# Fitting an antibody to a helical patch on a phosphopantetheine binding protein

Leucine, valine and alanine offer a binder greasy surface to bury, but on this site they lie among arginines and other polar residues that need water or a partner. An antibody must accommodate both chemistries at once. The target is a phosphopantetheine binding protein from Streptomycetaceae, and the binder is an antibody Fv.

Target sequence: MEATQEETVLAIVRDVLGRPELSPDDDLFDHGGTSLSFVRVLARINQDLGVRVSATALGGVATPRNLAACAAAAAVPAVTAAES

Starting Fv: VH: EVQLVQSGAEVKKPGSSVKVSCKASGGSFINYLFSWVRQAPGQGLEWMGVISPGYGFTNYAQKFQGRVTITADESTSTAYMELSSLRSEDTAVYYCARQNILGFYFESWGQGTLVTVSS VL: NFMLTQPHSVSESPGKTVTISCTRSSGSIDSKSVQWYQQRPGSAPTTVIYEGNKRASGVPDRFSGSIDSSSNSASLTISGLKTEDEADYYCQSENDEEDFTVFGGGTKLTVL

Predicted starting complex, target first:
Amino acid sequence: MEATQEETVLAIVRDVLGRPELSPDDDLFDHGGTSLSFVRVLARINQDLGVRVSATALGGVATPRNLAACAAAAAVPAVTAAES
Amino acid sequence: EVQLVQSGAEVKKPGSSVKVSCKASGGSFINYLFSWVRQAPGQGLEWMGVISPGYGFTNYAQKFQGRVTITADESTSTAYMELSSLRSEDTAVYYCARQNILGFYFESWGQGTLVTVSS
Amino acid sequence: NFMLTQPHSVSESPGKTVTISCTRSSGSIDSKSVQWYQQRPGSAPTTVIYEGNKRASGVPDRFSGSIDSSSNSASLTISGLKTEDEADYYCQSENDEEDFTVFGGGTKLTVL
């Protein structure tokens, strides 16, 4: 069974912060996250999912759900979207 | 093996701004952090801020908040540090340094750029 | 933010051993986040020790690093001192607070 991107991102955030109870709607900065752990989450998403999520694309909402949504958006090639 | 090459020395008047460049060659740019560290004559190392070009992340030391701006140009693999409202106390050698995002140490340092602020 | 405190200067004779301390003011010191840099006059710093006790490439094995949790400090030890070791030495640690990283004040090593 394949985990969804949201499930994968949630697992990354939980692992980096050491908080297995963190929910998809919990902003990591409200649950022990720092600038350093945040950039580690972005690097882990790049390593595990092959996509680069920009900090500015999050719009100040650093929840696993929003990170996953930004990751899904980053996976869509701009050239493919423009040509369709 | 990355080399960080910085722009040349500058002489500035109080109240002006300076912008120092740091070009990364022979190594990766987008997947690293780039910090700016300064050193006044006879003094220690002082961290000013960091940028992650690949993730759009910046963090500035509280001491310099409001006066420092760190940017990057991915197409030229160049980081920039701009310091405004210069004072004589800002006379220093300014270094850029590359950090691994998953590690926490400065792997490579630029040669330094002397900025002299004098009236 | 925490501070990293180093002695301002240390001196010792060639062939002897010197230890430079780096004490963290608040919060527990973490070996994985402590680095040491050497800076010779007129030169940029270079990495000597990273992650508490790992030597950077090309660094002689007479350089070593350690952590003492009871004193909340890191140490750089240089055995078999050579005149070429005369330099400024800085400890550095990552910060989980406001500033991303913190440097110690630096230690001037004189080899007499």

The structures here are models, so every effect on binding is a prediction rather than a measurement. H: and L: mark the antibody's heavy and light chains, each numbered sequentially, and unprefixed residues belong to the target. Each variant is built on and compared with the baseline, the best design so far.

## The helix face from S35 to A43

The first variant is H:S52→N/H:F104→E. The CDR-H2 serine only grazes V39, while the CDR-H3 phenylalanine lies against R40. The pair is disfavored by the calculation. No reliable pose emerges, and neither replacement can be blamed individually.

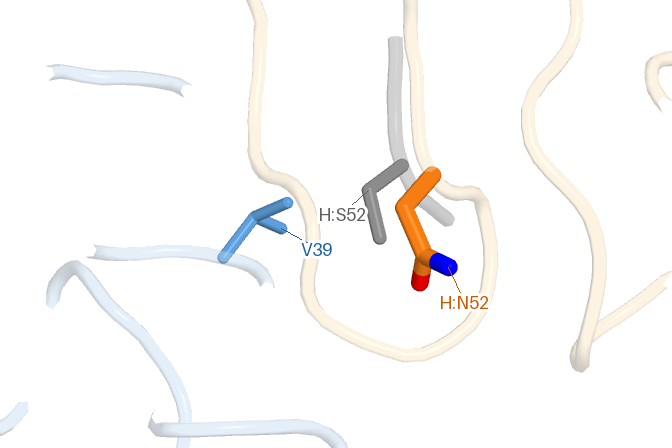
H:S52→N is overlaid on the baseline pose near V39, with the old side chain gray, the new one orange and the target blue. Here and below, any dashes link polar atoms that lie close in one sampled model; the discussion ignores those that don't recur across predictions.

In L:D30→G/L:F100→T, the CDR-L1 aspartate has no stable partner on the target, and the CDR-L3 phenylalanine rests on L36. Predicted affinity decreases. The binding geometry is uncertain, though reduced cover for L36 is a possible cause.

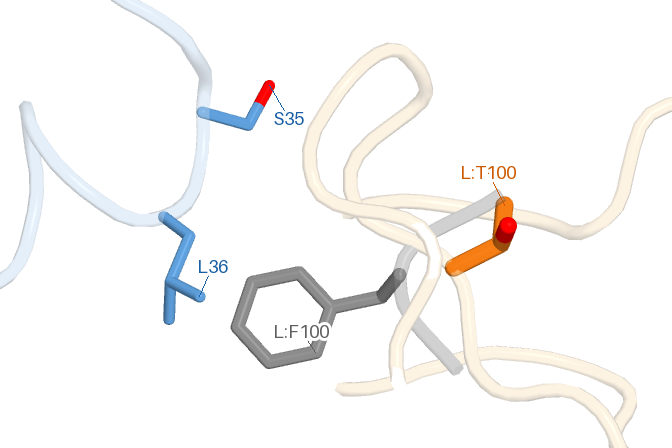
L:F100→T is overlaid on the baseline pose beside S35 and L36.

Four aromatic residues change in H:Y55→M/H:F57→V/H:F104→Y/L:F100→L. In CDR-H2, H:Y55 contacts L42 and R52 and hydrogen-bonds to the latter, while H:F57 covers S35 and V39. The other two rings meet R40 and L36. The combination is predicted to impair binding. It yields no dependable pose, perhaps because too much aromatic surface disappears.

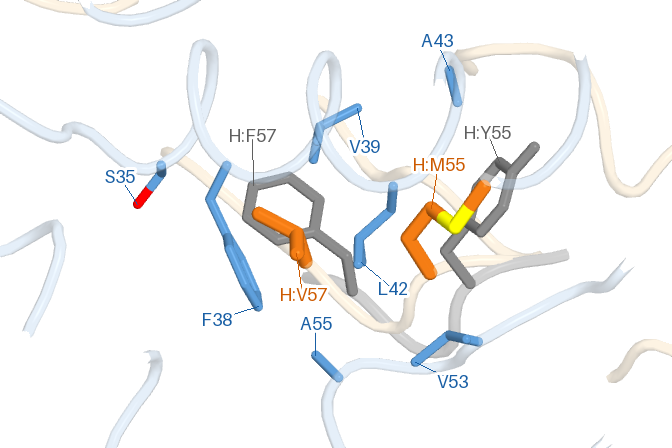
H:Y55→M/H:F57→V appears with target residues including S35, V39, L42 and A43.

H:Y55→E/H:F57→N/H:N59→Y/L:E94→I changes the same CDR-H2 rings, a nearby asparagine without steady contacts, and a CDR-L3 glutamate that touches L36 and forms a salt bridge with R40. The modelled interface deteriorates. The new contacts are uncertain, but removing both hydrophobic rings and a charge pair may be costly.

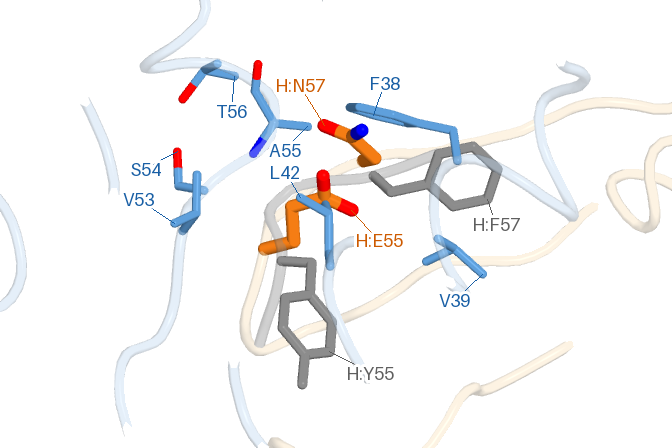
H:Y55→E/H:F57→N is overlaid on the baseline pose near F38, V39, L42 and V53.

H:P53→D/L:F100→T replaces a CDR-H2 proline that makes no lasting contact, along with the ring on L36. This pair is predicted to be harmful. Without a trustworthy pose, altered loop shape cannot be distinguished from lost packing.

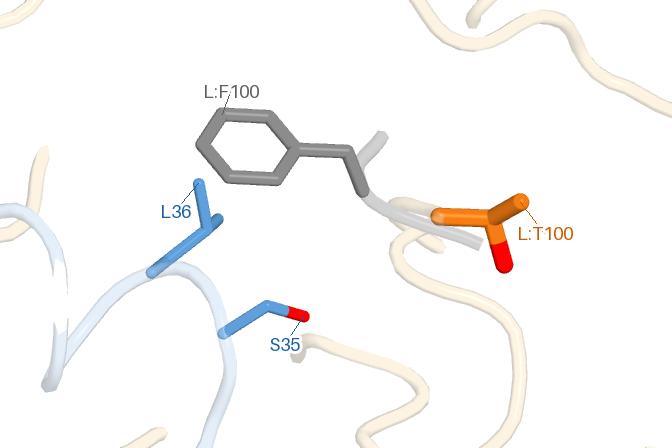
L:F100→T is shown with S35 and L36.

H:I101→R acts alone on a CDR-H3 isoleucine that sits against V39 and A43. Predicted affinity falls. The model finds no convincing placement, plausibly because a long, charged side chain suits these small nonpolar partners poorly.

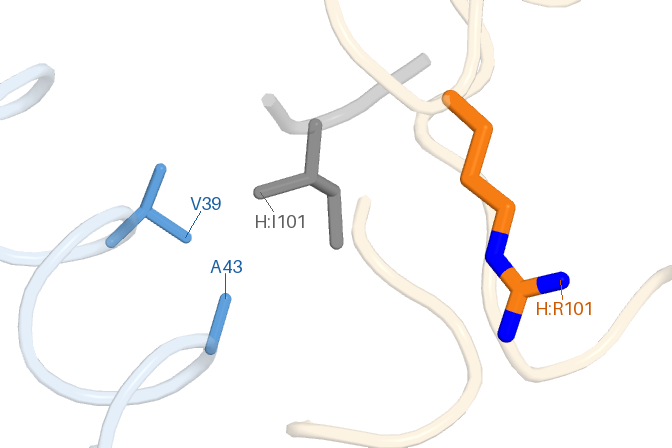
H:I101→R is overlaid on the baseline pose beside V39 and A43.

H:S52→D puts an acid in place of the serine that skims V39. The calculation disfavors it and leaves the pose unresolved. Together with the earlier asparagine variant, this suggests limited room here. The starting design remains the baseline.

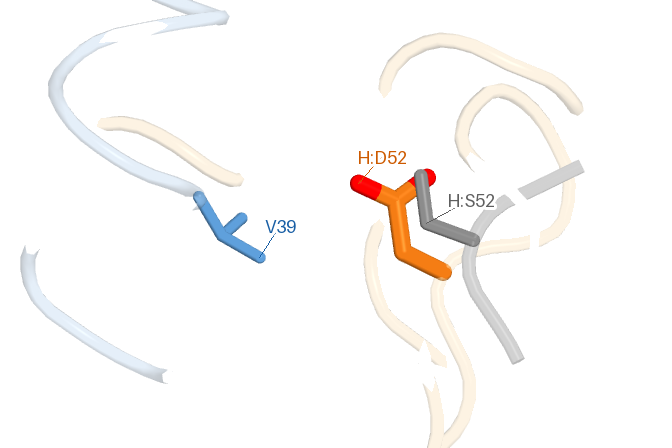
H:S52→D is shown beside V39.

H:I101→V/H:F104→E shortens the side chain on V39 and A43 and exchanges the ring on R40 for an acid. Predicted affinity increases greatly, and both replacements enter the baseline.

The antibody shifts its pose. H:V101 contacts V39, R40 and A43 and makes a backbone hydrogen bond with R40, while H:E104 has no steady partner. H:N31 switches its hydrogen bond from R52 to N46, and H:G54 gains a backbone hydrogen bond with R52. H:L33 now meets L36, which L:E94 and L:F100 leave. A less bulky CDR-H3 may permit this reseating, but neither replacement is tested alone, and H:F104→E also occurs in the disfavored first variant.

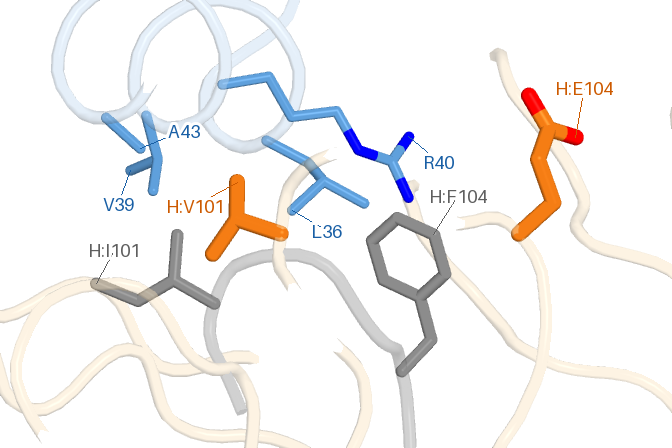
H:I101→V/H:F104→E appears with L36, V39, R40 and A43.

## The flanks at L36 and R52

H:F57→L replaces a ring that now spans S35, L36 and V39. The modelled interface deteriorates. Leucine reaches S35 and V39 but misses L36, which also loses H:L33, and the H:N31 bond to N46 disappears. The broad ring probably covers this patch better than a branched side chain can.

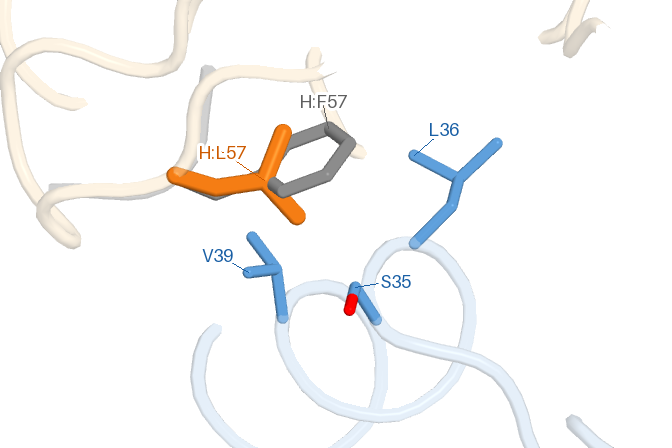
H:F57→L is shown with S35, L36 and V39.

H:N31→R/H:Y55→F/L:E94→S/L:D99→L involves both flanks. In CDR-H1, H:N31 touches A43 and bonds to N46, while H:Y55 lies over V39, L42 and A43. In CDR-L3, L:E94 pairs with R40, and L:D99 contacts L36 and hydrogen-bonds to its backbone and to T34. This variant is strongly disfavored by the calculation. No reliable pose remains, possibly because several polar anchors are removed together.

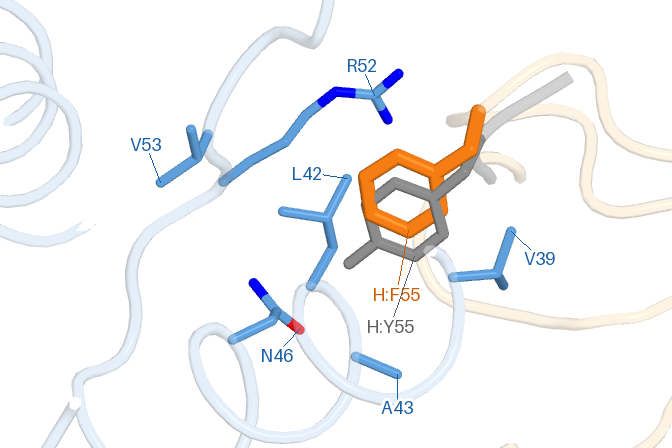
H:Y55→F appears with V39, L42, A43, N46, R52 and V53.

## CDR-H3 and the helix around A43

H:I30→L/H:V101→A alters a CDR-H1 contact with R52 and the valine on V39, R40 and A43. The pair is predicted to impair binding. H:L30 still meets R52, whereas H:A101 keeps the backbone bond with R40 but loses its packing. Alanine is therefore the likelier cause, although it is not tested separately.

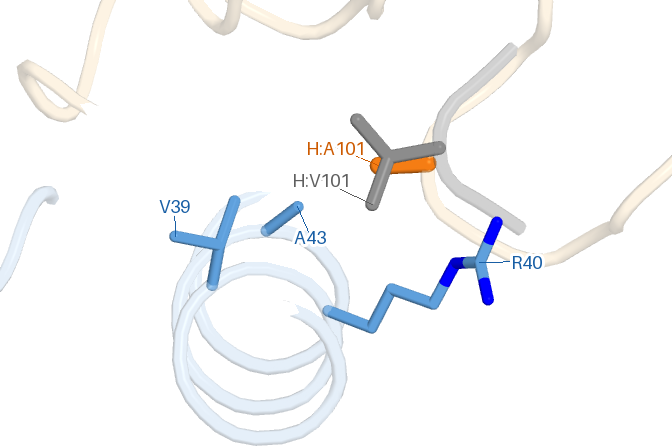
H:V101→A is shown with V39, R40 and A43.

H:V101→Q gives that same central position a longer, polar side chain. Predicted affinity decreases sharply. Glutamine only brushes A43, N46 and Q47. Although H:L33 gains contact with V39, H:Y55 leaves A43, and R52 loses both its bond with H:G54 and a salt bridge with framework residue H:E74. Taken with the arginine and alanine variants, this suggests a space suited to a compact, branched hydrophobic residue.

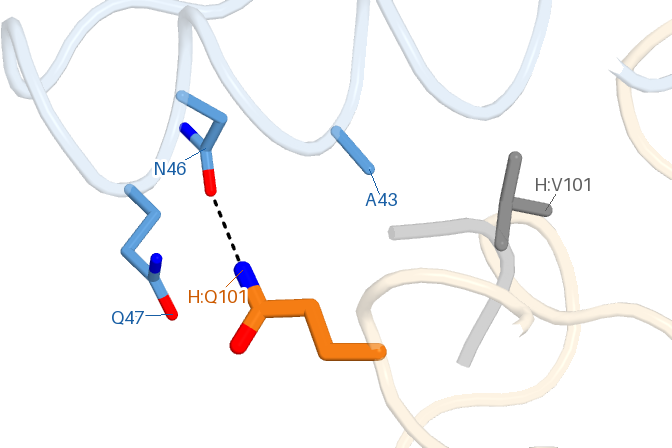
H:V101→Q appears near A43, N46 and Q47, with the baseline overlaid on the new pose.

Next door, H:L102→Q replaces a leucine resting on R44 and Q47. The replacement is predicted to be harmless but offers no clear gain, so leucine stays. Glutamine keeps the R44 contact and hydrogen-bonds to Q47, while H:V101 slips off V39. These changes may roughly cancel.

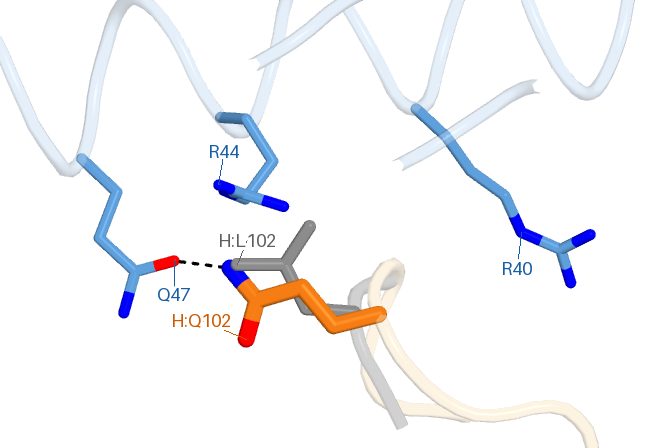
H:L102→Q is shown with R40, R44 and Q47.

## The light-chain loops and the rim

L:K32→R changes a CDR-L1 lysine with no consistent target contact. It is predicted to improve binding and joins the baseline. The arginine lies near the like-charged R40, and H:L102 gains packing against R40, while the H:N31 bond to N46 and the H:E74 salt bridge are lost. These contacts do not readily explain the gain.

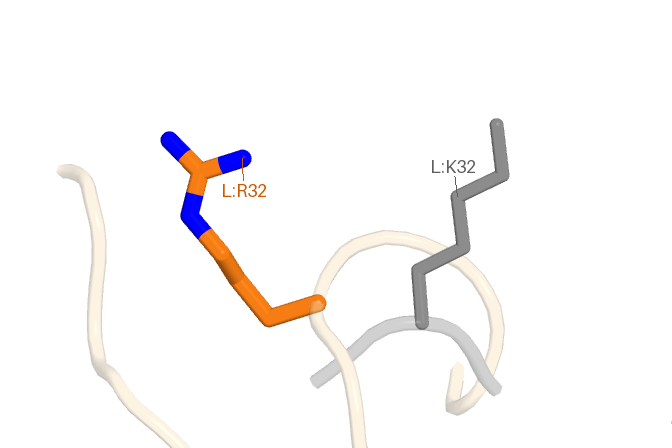
L:K32→R is shown with no target residue close enough to draw.

L:D96→S removes a CDR-L3 acid in marginal contact with T34. The calculation disfavors it, so the baseline is unchanged. Serine touches T34 just as lightly, but R40 loses its contact with H:L102 and its proximity to L:R32. The effect may be indirect.

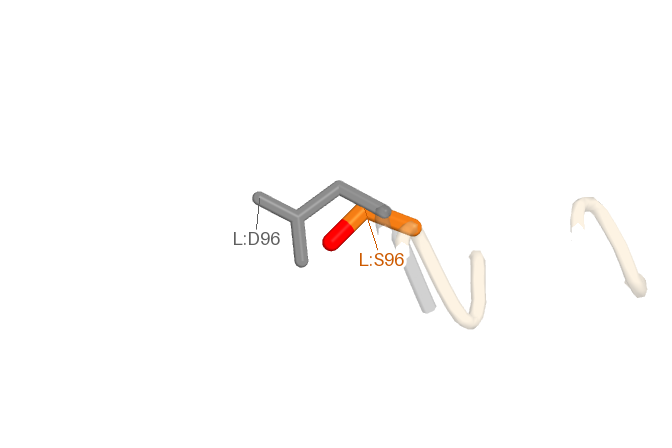
L:D96→S is shown without any target residue in drawing range.

In H:I30→S/H:L102→Y/L:D96→S/L:F100→T, the isoleucine touches R52 and the leucine covers R40, A43 and R44. The aspartate skims T34, and the phenylalanine no longer has a steady contact. The modelled interface improves, and all four replacements are kept.

H:Y102 lies along R44 and Q47 and hydrogen-bonds to D48, while the other new residues make little or no contact. H:N31 settles against A43, bonding to its backbone and to N46, although H:V101 and H:G103 lose backbone bonds with R40. Tyrosine's combination of ring and hydroxyl plausibly helps, but its contribution is not isolated. Both light-chain replacements appear earlier in disfavored variants, so their effects may depend on context or be outweighed here.

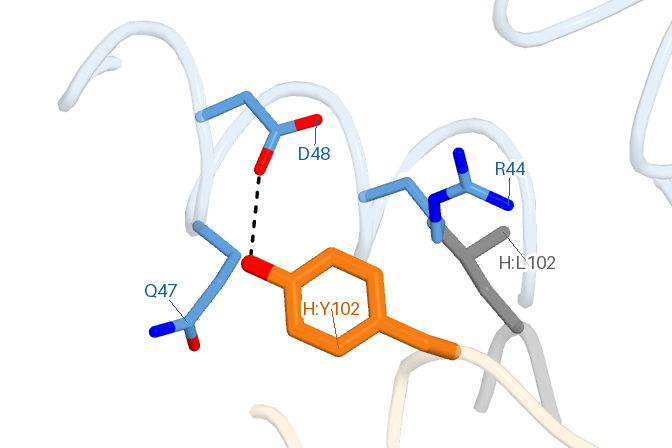
H:L102→Y appears with R44, Q47 and D48, with the earlier binder overlaid on the new pose.

## The whole interface

This last variant is the best overall, with predicted binding far better than that of the starting Fv. It carries H:I30→S/H:I101→V/H:L102→Y/H:F104→E/L:K32→R/L:D96→S/L:F100→T.

Final Fv: VH: EVQLVQSGAEVKKPGSSVKVSCKASGGSFSNYLFSWVRQAPGQGLEWMGVISPGYGFTNYAQKFQGRVTITADESTSTAYMELSSLRSEDTAVYYCARQNVYGEYFESWGQGTLVTVSS VL: NFMLTQPHSVSESPGKTVTISCTRSSGSIDSRSVQWYQQRPGSAPTTVIYEGNKRASGVPDRFSGSIDSSSNSASLTISGLKTEDEADYYCQSENSEEDTTVFGGGTKLTVL

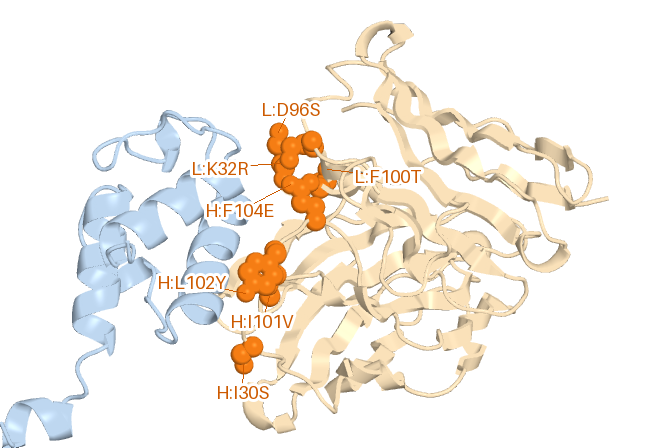
The final complex shows the target in pale blue and the binder in pale orange, with side chains that differ from the start as orange spheres.

The predictions favor aromatic cover over the nonpolar part of the helix, with H:F57 on S35, L36 and V39, and H:Y55 on V39, L42, A43 and R52. At the center they favor a compact hydrophobic residue, H:V101, which ends up against A43, R44 and Q47. Its neighbor tolerates polar groups, with H:Y102 reaching D48. Arginine is preferred to lysine at L:32, for unclear reasons.

Around this core, the favored model supplies polar partners: H:N31 for N46, H:G54 and H:E74 for R52, L:E94 for R40, and L:D99 for T34 and the L36 backbone. The calculations argue against long polar or charged residues at H:101, an acid at H:52, giving up the ring at H:57, and removing several polar anchors at once.